The starting design was an 80-residue minibinder that laid its first helix and the following loop against phosphohistidine phosphatase from Flammeovirga.

Target sequence: MKTLILIRHAEAESVYFGVEDKNRMLTQQGYAQAMHMAKRVKTGAYLPDIVFYSDAERTKTTTQVLVETLDIPEEATFEESSFYSANVGKLLDFINQRSDEADCFAIVGHNPTLTFLAEYLTGEALNPLSPADALVISFDFTSWSMVSQATGQTLSRYTGA

Starting design: MTKEEREDLLSFLELYMEWPIRYPDDVEEDDFNHDNLKKDLPEVHEVAVDFLKKVEKSKDKKEKEEFMNKAIEKLKKILL

Along that helix, binder Glu4 and Asp8 paired with target Lys90, binder Leu15 and Trp19 rested against target Phe116, and binder Arg22 paired with target Glu119. The loop reached target Pro128 and Arg8. All structures and binding changes described here were computed predictions, not measurements.

The first candidate carried p.Asp26Asn, at a loop residue resting on target Pro128. Predicted binding under this mutation was improved, and the candidate became the working design. Asn26 kept the contact, and binder Tyr23 gained one with target Phe116. A neutral side chain probably suited the nonpolar proline better than a charged one.

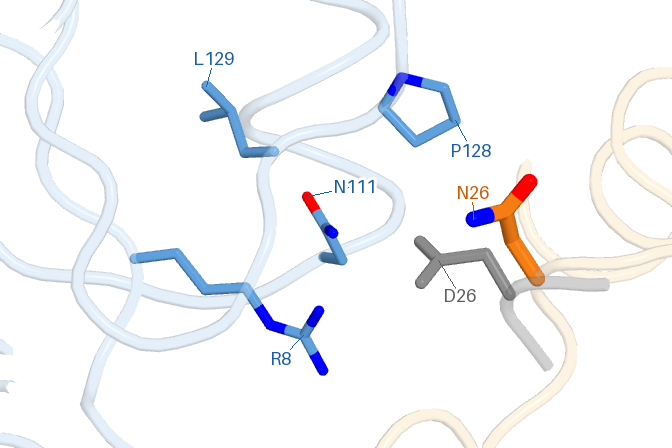
Binder p.Asp26Asn near target Pro128 and Leu129, with the old side chain gray, the new one orange and target residues blue. Throughout, dashed lines are the polar contacts of just the one model drawn; only those that persist from model to model count as bonds in the text.

In the first helix, p.Leu15Tyr replaced a leucine nestled among target Asn87, Val88, Thr113 and Phe116. The prediction was that binding would be severely compromised if this mutation were made, so leucine stayed. The candidate could not be placed reliably on the target, perhaps because the site had no room for a long, rigid ring with a polar tip.

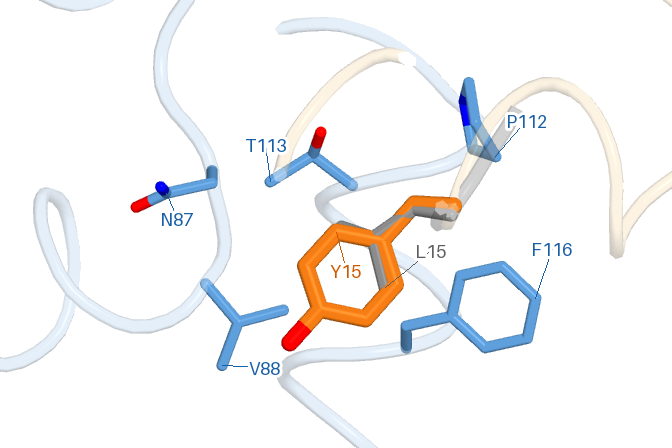
Binder p.Leu15Tyr with target Asn87, Val88, Thr113 and Phe116.

The mutation p.Glu29Asp shortened a loop residue that grazed target Ser14. Following it, the binder was expected to bind about as tightly as the working design, which remained unchanged. Asp29 formed a salt bridge with target Arg8, but this brought no evident advantage.

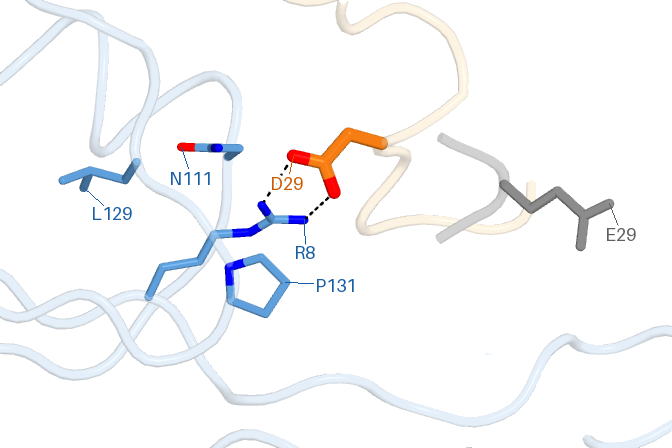
Binder p.Glu29Asp near target Arg8 and Asn111, with the old binder laid onto the new pose.

The next candidate combined two loop mutations, p.Tyr23Ile and p.Phe32Tyr. Binder Tyr23 had lain against target Thr115, Phe116 and Pro128, hydrogen bonding to target Glu119 and the Leu126 backbone, whereas binder Phe32 had only brushed target Asp21. The computed result for binding was a large loss, and neither mutation was kept. No dependable arrangement emerged. Losing the contacts of Tyr23 seemed the likelier cause, although the two effects could not be separated.

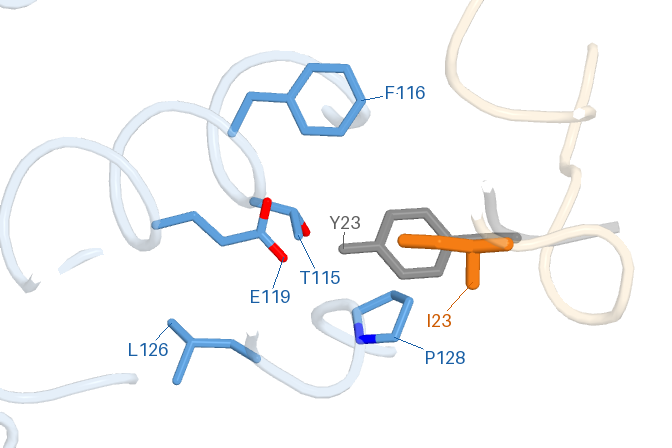
Binder p.Tyr23Ile with target Thr115, Phe116, Glu119, Leu126 and Pro128.

The same tyrosine, with the same contacts, was then replaced alone by p.Tyr23Asp. Relative to the working design, this greatly weakened the predicted association and was discarded. The complex was too uncertain to interpret, but aspartate would lack the ring's broad surface and could bring a negative charge near target Glu119.

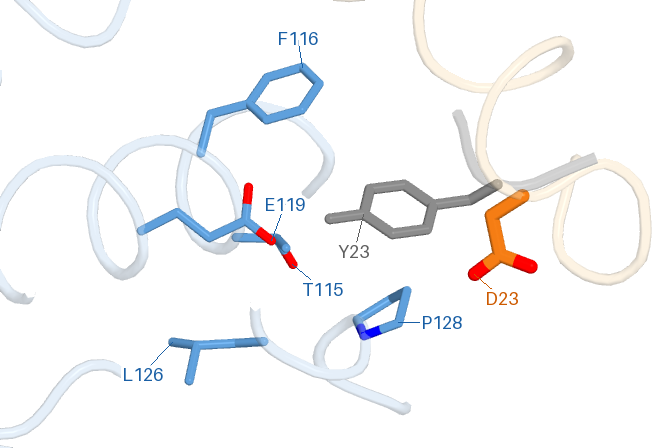
Binder p.Tyr23Asp with target Thr115, Phe116, Glu119, Leu126 and Pro128.

In the first helix, p.Asp8Asn neutralized a residue that formed a salt bridge with target Lys90. Modelled binding under this mutation was impaired, so aspartate remained. Asn8 only skimmed target Asn87 and Lys90, while binder Leu15 and Tyr23 lost contact with target Val88 and Phe116, respectively. The charge pair had probably helped to seat the helix.

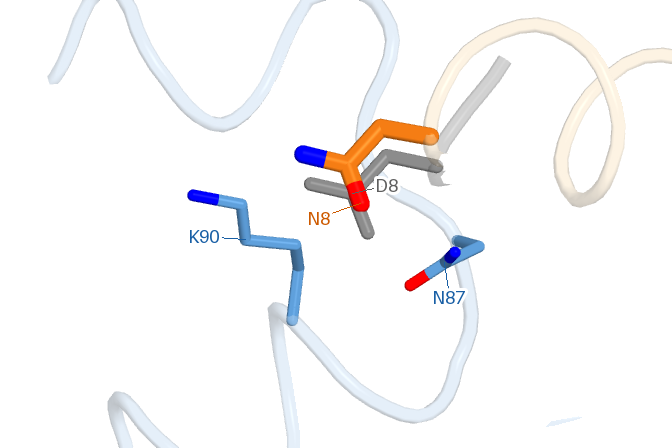
Binder p.Asp8Asn with target Asn87 and Lys90.

Farther along the helix, p.Arg22Lys exchanged a residue that leaned on target Phe116 and paired with target Glu119. With this mutation made, binding was predicted to improve, and it entered the working design. Lys22 kept the salt bridge without the Phe116 contact in this model, and binder Asn36 met target Asp21. The shorter side chain may have supplied the charge with an easier fit.

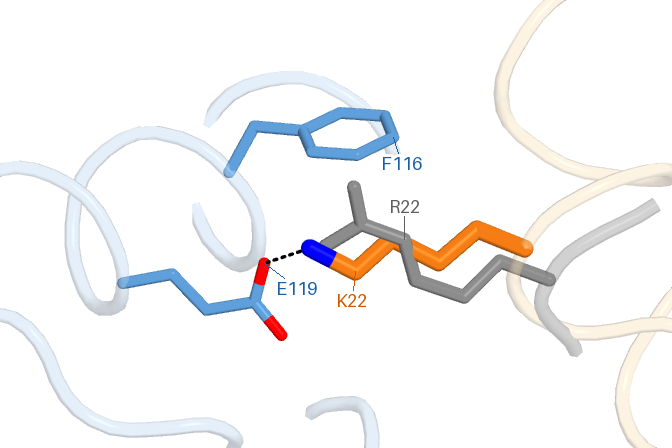
Binder p.Arg22Lys with target Phe116 and Glu119.

On this background, p.Glu29Asp was tried again. Binder Glu29 by now had a salt bridge with target Arg8 and a backbone hydrogen bond to target Asn111. Following the mutation, the binder was expected to bind more tightly, and it was carried forward. Asp29 retained both interactions, settled against Arg8 and added a backbone hydrogen bond to it. Binder Leu15 reached target Pro112, though binder Tyr23 lost its bond to the target Leu126 backbone. The shorter acid may have drawn the loop closer, but its earlier neutral outcome suggested that the benefit depended on the rest of the binder.

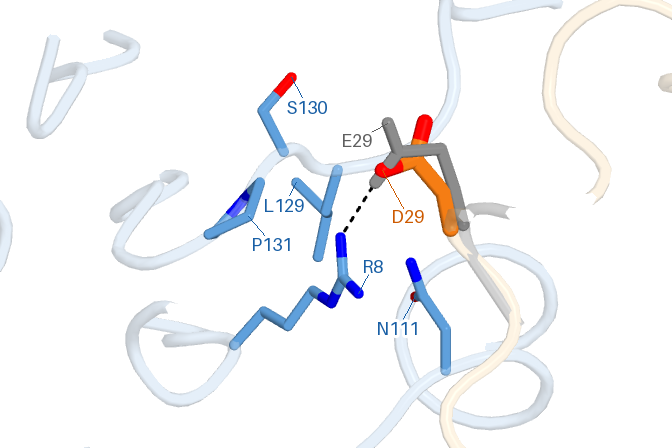
Binder p.Glu29Asp with target Arg8, Asn111, Leu129, Ser130 and Pro131.

Another candidate joined p.Glu18Met, at a helix residue touching target Phe116, with p.Tyr23Asn, at the loop tyrosine engaging target Thr115, Phe116, Glu119 and Pro128. For binding, the prediction was a large loss relative to the working design, and both were dropped. Met18 still touched Phe116, but Asn23 kept only Pro128 and the binder shifted. Binder Phe12 and Leu15 left target Pro112, Leu15 also left target Val88, and binder Asp29 paired with target Arg24. The earlier single replacement of Tyr23 pointed to the missing ring, without excluding an effect of methionine.

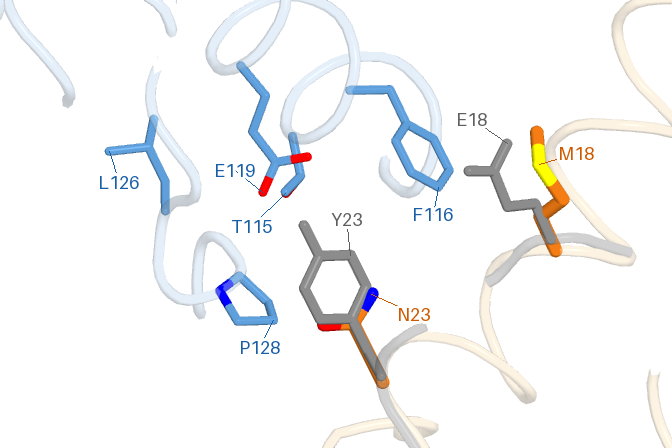
Binder p.Tyr23Asn and p.Glu18Met with target Thr115, Phe116, Glu119 and Pro128.

In the second helix, p.Asn36His altered a residue that contacted target Asp21 and hydrogen bonded to target Tyr84. Compared with the working design, it weakened the computed association and was set aside. His36 made only glancing contact with Tyr84, and binder Leu15 lost target Pro112, although binder Asp31 gained packing against target Arg8. The bulkier ring probably could not reproduce the amide's hydrogen bond geometry.

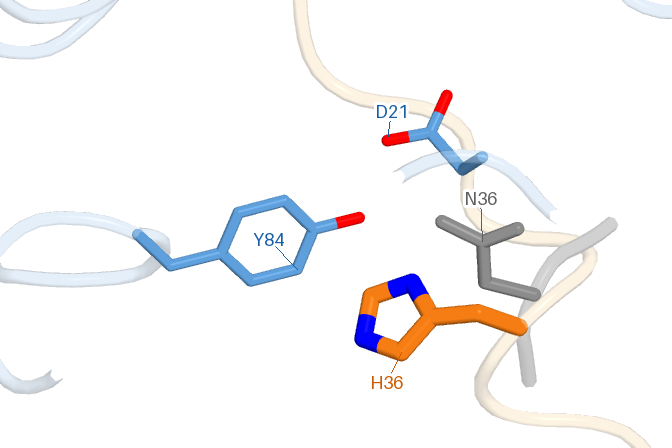
Binder p.Asn36His with target Asp21 and Tyr84.

The mutation p.Asp31Leu replaced a loop aspartate that paired with target Arg8, sat against target His9, His110 and Asn111, and hydrogen bonded to His9 and the Asn111 backbone. Predicted binding under it was severely impaired, and aspartate was retained. Leu31 merely grazed target Pro112 as the binder moved. Binder Asp29 lost its bonds to Arg8, and binder Phe12 left Pro112. Binder Tyr16, Asp30 and His34 gained contacts with target Pro112, Arg24 and Tyr84, respectively, but these apparently could not replace a polar network that leucine was unable to form.

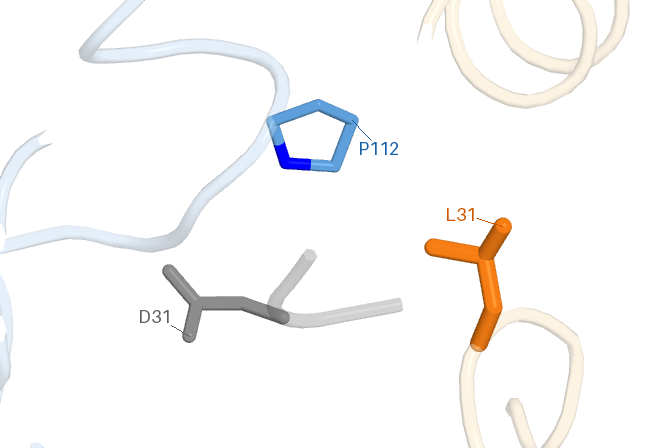
Binder p.Asp31Leu near target Pro112, with the old binder laid onto the new pose.

Beside it, p.Asp30Pro changed a loop residue in only faint contact with target Asn111 and Pro112. Were this mutation made, the prediction indicated, binding would be badly compromised, and it was not adopted. Pro30 had no consistent target contact. Binder Asp29 lost its backbone bond to Asn111 and binder Leu15 left target Val88 and Pro112, while binder Asp31 gained a backbone bond to target Arg58. Proline, which restricts the backbone and lacks an amide hydrogen, probably distorted the loop.

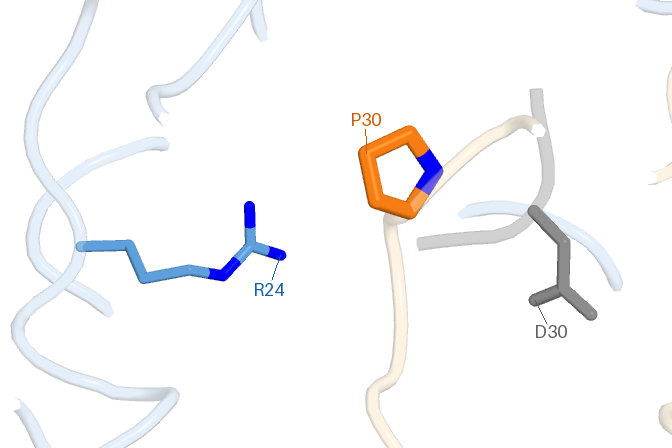
Binder p.Asp30Pro with target Arg24, the old binder laid onto the new pose.

The same lightly engaged aspartate was changed by p.Asp30Asn, together with p.Ser11Lys at a helix residue that touched and hydrogen bonded to target Asn87. Following both mutations, the binder was predicted to bind more tightly, and the pair joined the working design. Lys11 lay against Asn87 without the hydrogen bond, and Asn30 still only brushed target Asn111 and Pro112. These contacts did not explain the gain, and neither mutation could be credited alone.

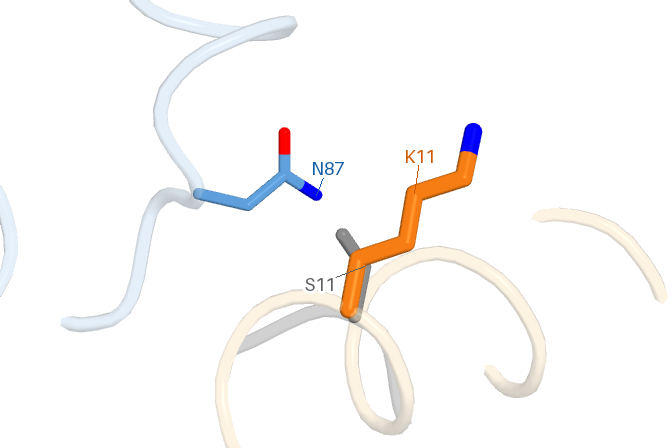
Binder p.Ser11Lys with target Asn87.

The mutation p.Asn26Ser returned to the loop position resting on target Pro128. The computed result for binding was approximate parity with the working design, which kept asparagine. Ser26 preserved the contact, consistent with either small, neutral side chain sufficing there.

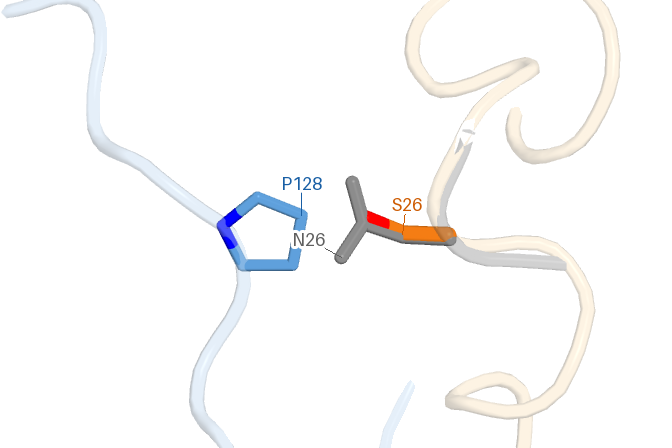
Binder p.Asn26Ser with target Pro128.

In the first helix, p.Trp19Arg replaced a tryptophan spanning target Asn111, Pro112, Thr115, Phe116 and Pro128. Relative to the working design, it sharply weakened the predicted association, so tryptophan stayed. No trustworthy placement was obtained. A flexible, charged side chain was probably a poor substitute for the broad indole on this largely nonpolar patch.

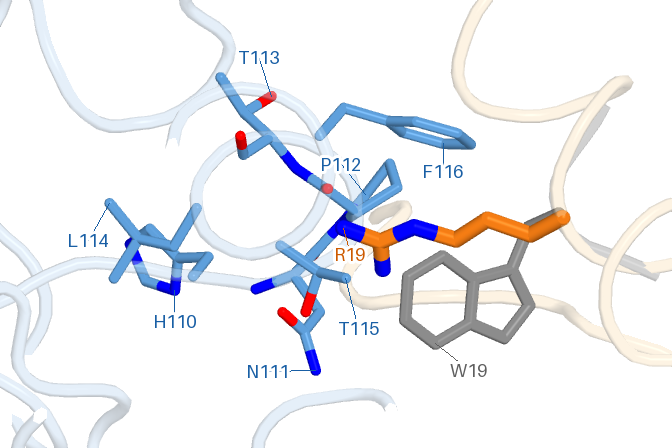
Binder p.Trp19Arg near target Asn111, Pro112, Thr115 and Phe116, with the variant laid onto the earlier design's pose.

The best design overall carried p.Ser11Lys, p.Arg22Lys, p.Asp26Asn, p.Glu29Asp and p.Asp30Asn. Its predicted binding was far better than that of the starting design, and its interface was modelled with confidence.

Final design: MTKEEREDLLKFLELYMEWPIKYPDNVEDNDFNHDNLKKDLPEVHEVAVDFLKKVEKSKDKKEKEEFMNKAIEKLKKILL

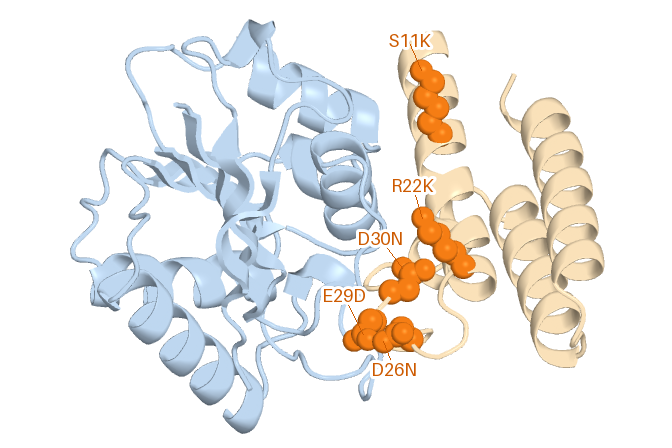
The final complex, with the target pale blue, the binder pale orange and side chains that differ from the start as orange spheres.

Taken together, the predictions favored a binder that covered the target surface around Pro112, Phe116 and Pro128 with leucine at position 15, tryptophan at 19 and tyrosine at 23. Complementary charges flanked this patch, with an acid at binder position 8 for target Lys90 and lysine at 22 for target Glu119. In the loop, they favored aspartate at 31 and, in the later background, at 29, both engaging target Arg8 and Asn111, with a small neutral residue at 26. Asparagine at binder position 36 suited target Asp21 and Tyr84, while binder Lys11 and Asn30 were supported only as a pair. The predictions disfavored tyrosine at binder position 15, replacing the rings at 19 or 23 with charged side chains, removing the acid at 8 or 31, proline at 30 and histidine at 36.